# Reshaping a nanobody against HPr kinase/phosphorylase

The target, HPr kinase/phosphorylase from Methylophaga: MAQAIQTNSHYGVMVCVNGSGVLISGSPGIGKSSLALQLIIEGHQLVADDVIDLTIEKNQLIGRSPSLLKSLLNTRELGTINIEHQFGPAHVTDYASLHYQLILHEKLTLDSQLEGNQSNQTILGINIPTLHLSLSNPVPVLIRLLTWLNIQQSTNDANEQLKYRQLQQIQQ

The starting nanobody, numbered sequentially rather than by an antibody scheme: EVQLVESGGGLVQTGDSLRLSCAASGSISGFLVTAWFRQAPGKQRELVARVINDVSTEYADFAKVRFTISRDTAKQTVYLQMSSLRPEDTAVYYCAVGNTRKTYWGQGTQVTVSS

Structure prediction before any mutation:
Amino acid sequence: MAQAIQTNSHYGVMVCVNGSGVLISGSPGIGKSSLALQLIIEGHQLVADDVIDLTIEKNQLIGRSPSLLKSLLNTRELGTINIEHQFGPAHVTDYASLHYQLILHEKLTLDSQLEGNQSNQTILGINIPTLHLSLSNPVPVLIRLLTWLNIQQSTNDANEQLKYRQLQQIQQ
Amino acid sequence: EVQLVESGGGLVQTGDSLRLSCAASGSISGFLVTAWFRQAPGKQRELVARVINDVSTEYADFAKVRFTISRDTAKQTVYLQMSSLRPEDTAVYYCAVGNTRKTYWGQGTQVTVSS
């Protein structure tokens, strides 16, 4: 019997960055696992490589590794690495809520349907903010991704603080 | 597409040895991971042993001394040699293989260890 009861497998790499699940998408061999390894070395957590089991739980999109592949990161040059064994349990997680997607491109040609390098894509009925990055840009993908995520988190924090202050004003 | 069929399970006594076999319908040399898992009643399925890239072997703590995973690539068969069996080893044992795109599981074979 298969271990997953109802799963929708998705191709990519999923990493948890400061509590937020990030799906890294792109053509096979484009460098998704290499980016994931860079994120792991920076202190973030591997969720799943290559096969991501996605489920809807309480209107959130949850990603997991199949148990067979748990903690494994397959790289072209270094082979398959057990991240938990090599870096410790703090660098893996059993699951994460998928909040963001990064799509890697060899060349990025923008059209009128994209707001610059950003879009929103629907995965299993959930809207996921999506960043598009070109590998032809000399700035490392890692730095560009982490900067974008920081901006997303700062915007969300500011919005929550504004809502909180408004509620406190009403109570007075 | 690969089908996996486990065999060799059964009822044994504490201290016995047992060898599980998993016959694959195709080549197992092309898979990144080959593994045995087990699931006791009311518990989550847990890793027993796995072979990664045909070279690295990982064992769960309970299995490190008593169990050995092996493969016969000529016969497309994966084995789990179990020794010094205990009642706690009672479970359904599953064979699994996986690559970068897909994972495959057998239907399982029951192992019951009596006191």

Every structure and effect on binding described here was computed, not measured.

## Candidate 1

With tyrosine in place of Leu32, methionine in place of Thr34 and serine in place of Thr100, the nanobody was predicted to bind better and became the current lead. In CDR1, Leu32 had rested against the target's Asn74. Tyrosine kept that contact, reached Leu69 and Thr80, and hydrogen-bonded to Asp50, as suits a broad ring tipped with a hydroxyl. Position 34 made no lasting contact either way, and position 100 stayed against Asp50. Tyrosine is the likeliest contributor, though it was not tested alone.

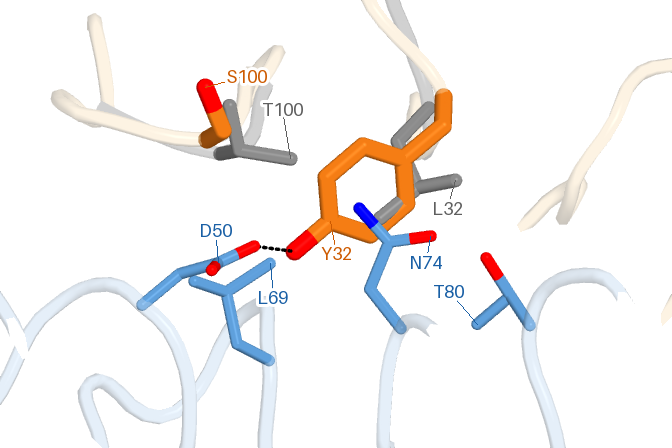
Tyr32 and Ser100 near the target's Asp50, Leu69, Asn74 and Thr80, with old side chains gray, new ones orange and target residues blue. Throughout, dashed lines are the polar contacts of just the one model drawn; the text goes by what most predictions agree on, which may be fewer bonds.

## Candidate 2

Isoleucine in place of Val33, together with phenylalanine in place of Ile52, ranked far lower. Val33 had sat against the target's Leu68 and Leu69, and Ile52, in CDR2, against Leu72 and Thr80. The variant could not be placed reliably. Both replacements were still hydrophobic but larger, so crowding is one possible explanation.

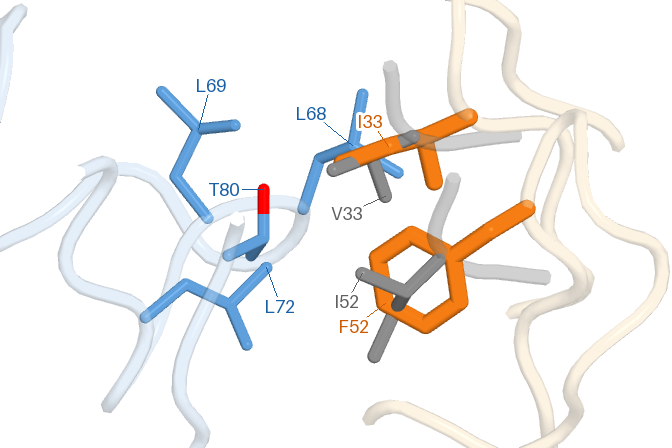
Ile33 and Phe52 with the target's Leu68, Leu69, Leu72 and Thr80.

## Candidate 3

Putting proline in place of Ile52 and tyrosine in place of Lys102 was predicted to impair binding severely. Ile52 had lain against the target's Leu72 and Thr80, while Lys102, in CDR3, only grazed Val51. The nanobody adopted a different pose, in which neither new residue kept a contact. This pair alone could not show which change was responsible.

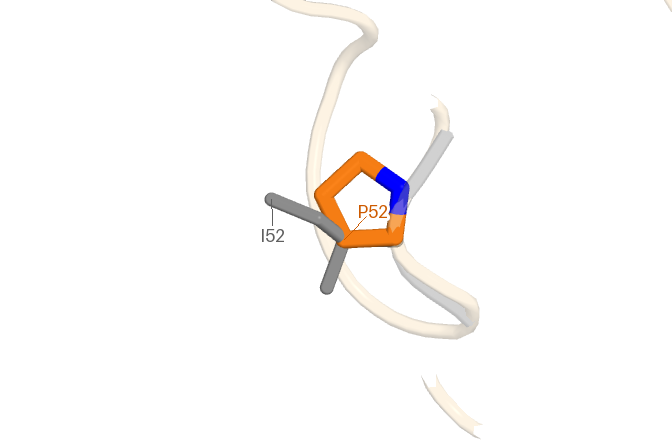
Proline in place of Ile52, with the old binder laid onto the new pose and no target residue close enough to draw.

## Candidate 4

Tyrosines in place of both Ala35 and Asn53 made a much poorer predicted binder, with no dependable pose. Ala35 had just brushed the target's Leu68, and Asn53 had hydrogen-bonded to Thr80. A large ring may not fit where alanine's methyl group sat, and tyrosine would struggle to copy the geometry of asparagine's short amide.

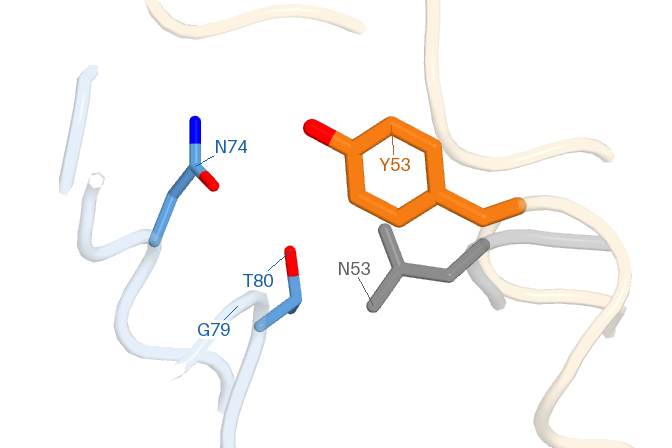
Tyr53, laid onto the earlier pose, near the target's Asn74, Gly79 and Thr80.

## Candidate 5

Histidines in place of Ile52 and Glu58 left the nanobody far less likely to bind, by the model. Ile52 had covered the target's Leu72 and Thr80, while Glu58 hydrogen-bonded to Asn82 and leaned on His85. No trustworthy arrangement emerged. A polar ring may be a poor partner for Leu72, and histidine lacks glutamate's flexible reach and negative charge.

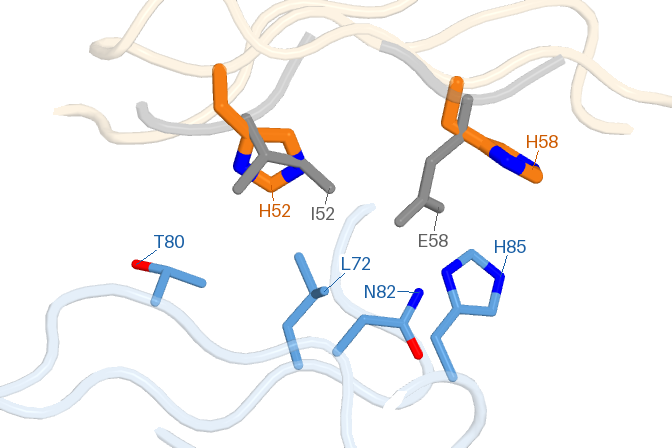
His52 and His58, laid onto the earlier pose, with the target's Leu72, Thr80, Asn82 and His85.

## Candidate 6

The combination of valine in place of Ala35 and isoleucine in place of Arg101 ranked much lower and gave no reliable pose. Ala35 had only skimmed the target's Leu68, and Arg101 had skimmed Pro28 and Val51. Such faint contacts do not explain the loss, although a second unfavorable enlargement of Ala35 suggested limited room there.

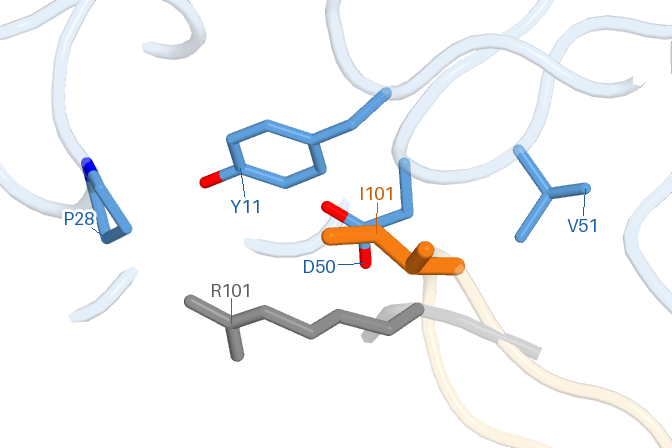
Ile101, laid onto the earlier pose, near the target's Tyr11, Pro28, Asp50 and Val51.

## Candidate 7

With arginine in place of Ala96, aspartate in place of Ser100 and tyrosine in place of Arg101, predicted binding was far worse. These CDR3 residues had respectively touched the target's Leu68, touched Asp50, and grazed Pro28 and Val51. The new pose was uncertain. In the old one, arginine would bring bulk and charge against a leucine, and aspartate would face another acid, so either could have been costly.

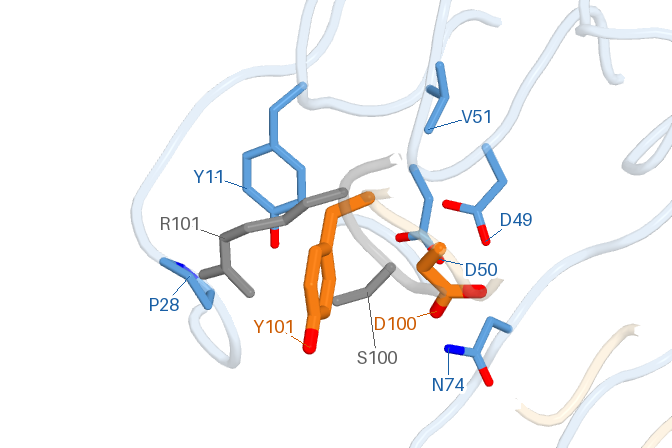
Asp100 and Tyr101, laid onto the earlier pose, with the target's Tyr11, Pro28, Asp49, Asp50, Val51 and Asn74.

## Candidate 8

Leucine in place of Val33 and arginine in place of Ser100 were together predicted to impair binding sharply. Yet leucine kept valine's contacts with the target's Leu68 and Leu69 and added Leu72, while arginine turned simple contact with Asp50 into a salt bridge. The nanobody's Tyr32 did lose touch with Leu69, perhaps displaced by the extra bulk, but the contacts do not account for so large a drop.

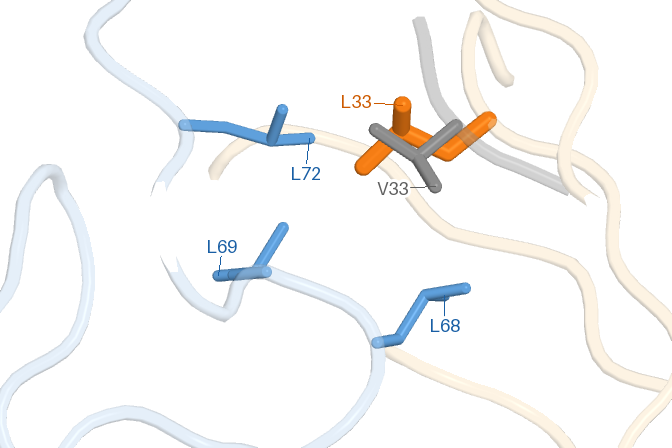
Leu33 beside the target's Leu68, Leu69 and Leu72.

## Candidate 9

A variant with isoleucine in place of Asn53 and methionine in place of Arg101 ranked far below the current lead. The pose shifted, and neither new side chain held on to the target. Isoleucine could not reproduce asparagine's hydrogen bond to the target's Thr80. Arg101 had had little contact with Pro28 and Val51, but its charge may have helped near this acidic part of the surface.

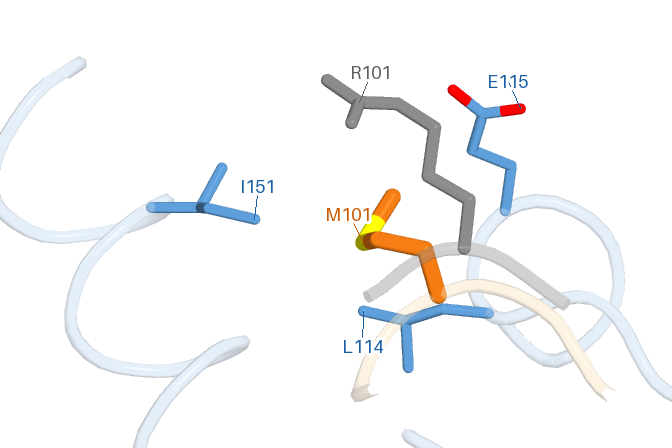
Met101, with the old binder laid onto the new pose, near the target's Leu114, Glu115 and Ile151.

## Candidate 10

Proline in place of Ile52, this time with isoleucine in place of Thr103, was predicted to improve binding, and both changes joined the current lead. Ile103 met the target's Pro66, Leu68 and Leu69, as threonine had, but its wholly nonpolar side chain plausibly suited them better. Pro52 kept the contact with Leu72 and gave up Thr80.

Nearby nanobody residues adjusted. Asn53 lost its hydrogen bond to Thr80, while Asp54 gained one to that residue's backbone. Tyr32 left Thr80 and pressed against Asp50, and Val33 moved from Leu69 to Leu72. Since proline was tolerated here, candidate 3 probably suffered from Tyr102 or from that particular pairing.

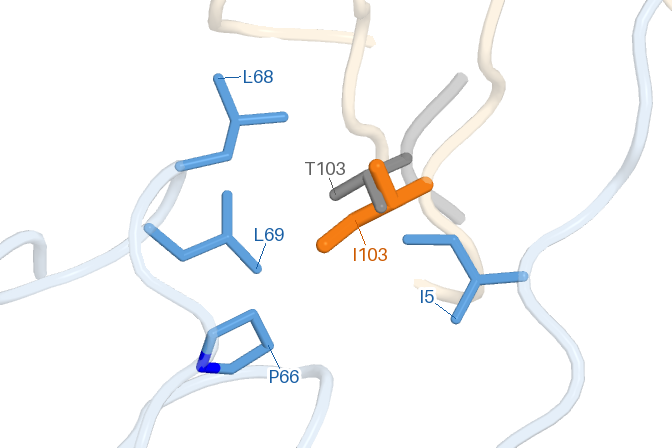
Ile103 with the target's Ile5, Pro66, Leu68 and Leu69.

## Candidate 11

Tyrosine in place of Arg50, paired with lysine in place of Ser100, produced a far poorer predicted binder without a credible pose. The nanobody's Arg50 had hydrogen-bonded to the backbone of the target's Leu68 and Lys70 while lying against Leu72. Tyrosine's single hydroxyl is unlikely to replace arginine's several donors. Ser100 had by now only grazed the target's Tyr11 and Asp50, leaving lysine's role unclear.

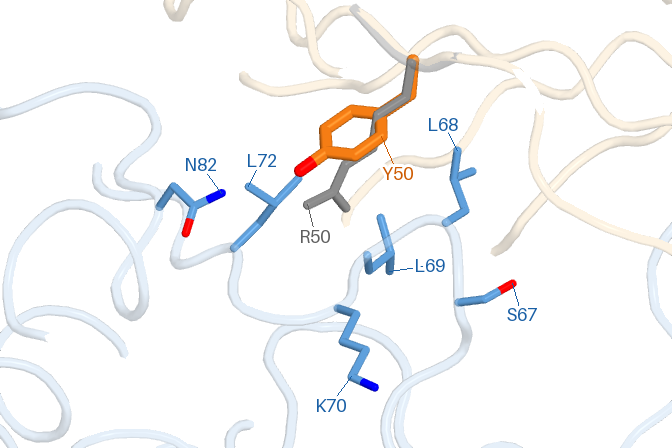
Tyr50, laid onto the earlier pose, with the target's Ser67, Leu68, Leu69, Lys70, Leu72 and Asn82.

## Candidate 12

With valine in place of Phe31 and alanine in place of Lys102, the nanobody ranked higher and became the current lead. Position 31 had no persistent contact before or after, and position 102 still only brushed the target's Val51. Elsewhere, the nanobody's Val55 gained contact with Asn82 and Arg101 lost contact with Tyr11. Smaller side chains may have let the loops settle, but the contacts offer no clear explanation.

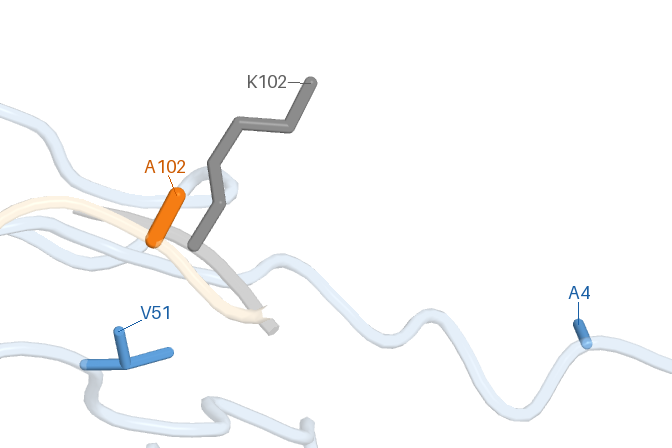
Ala102 near the target's Ala4 and Val51.

## Candidate 13

Phenylalanine in place of Val33 and aspartate in place of Glu58 made binding much less likely, by the model, and left the pose unresolved. Val33 had nestled against the target's Leu68 and Leu72, where a ring may be too large. Aspartate kept glutamate's charge but, being one carbon shorter, might not reach its hydrogen-bond partner, the target's Asn82.

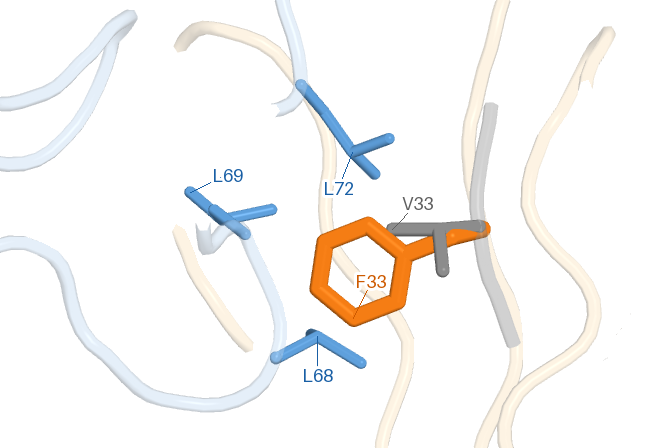
Phe33, laid onto the earlier pose, with the target's Leu68, Leu69 and Leu72.

## Candidate 14

Arginines in place of Pro52 and Asn53 were predicted to impair binding greatly, and no convincing complex formed. Pro52 had rested on the target's Leu72, while Asn53 only lightly touched Thr80. Two long, charged side chains probably sat poorly where a compact residue had covered a leucine.

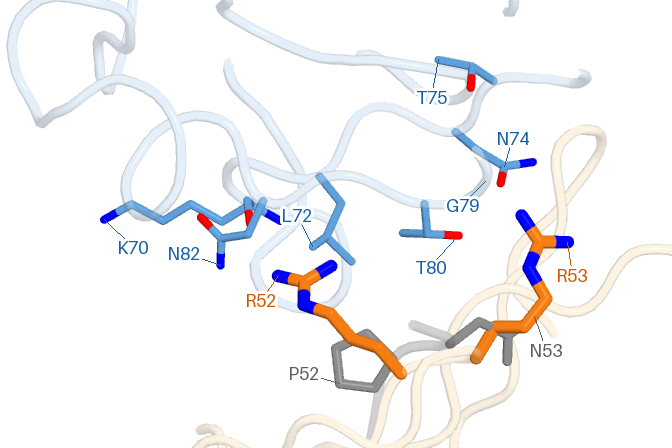
Arg52 and Arg53, laid onto the earlier pose, near target residues including Leu72, Asn74, Thr80 and Asn82.

## Candidate 15

The nanobody ranked far lower with phenylalanine in place of Tyr32, glutamate in place of Arg50 and aspartate in place of Asn53. It had no reliable pose. Phenylalanine lacked the hydroxyl for bonding to the target's Asp50, and glutamate could not donate arginine's hydrogen bonds to the backbone of Leu68 and Lys70. Either loss could matter, as could the added charge at position 53, which had only grazed the target's Thr80.

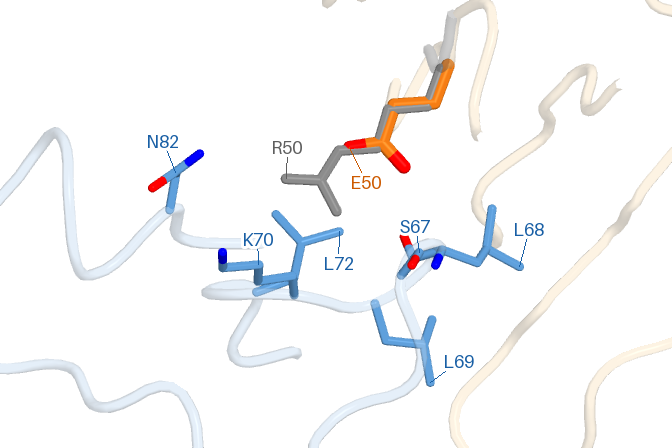
Glu50, laid onto the earlier pose, with the target's Ser67, Leu68, Leu69, Lys70, Leu72 and Asn82.

## What the target wants

Candidate 12 was the best design and was predicted to bind far better than the starting nanobody, with a confidently modelled interface. It carried Val31, Tyr32, Met34, Pro52, Ser100, Ala102 and Ile103.

Its sequence: EVQLVESGGGLVQTGDSLRLSCAASGSISGVYVMAWFRQAPGKQRELVARVPNDVSTEYADFAKVRFTISRDTAKQTVYLQMSSLRPEDTAVYYCAVGNSRAIYWGQGTQVTVSS

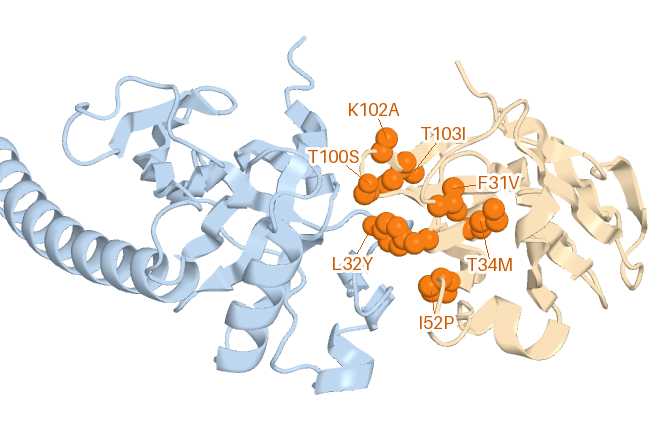
The final complex, with the target pale blue, the nanobody pale orange and the changed side chains as orange spheres.

The predictions favor close nonpolar cover for the target's Leu68, Leu69 and Leu72. The nanobody supplied it with compact residues at 33, 52 and 96, the framework's Phe37, and isoleucine at 103, which also reached Val51 and Pro66. Val55 added contact with the target's Ile81 and Asn82.

Around that patch, they favor well-placed hydrogen bonds: the nanobody's Tyr32 to the target's Asp50, Arg50 to the backbone of Leu68 and Lys70, Asp54 to the backbone of Thr80, and Glu58 to Asn82.

They disfavor extra bulk at nanobody positions 33, 35, 52 and 96, charge at 100, and replacing Arg50, Asn53, Glu58 or Arg101. Because changes always came in groups, these are patterns rather than verdicts on single residues, and even a new salt bridge did not guarantee a better predicted binder.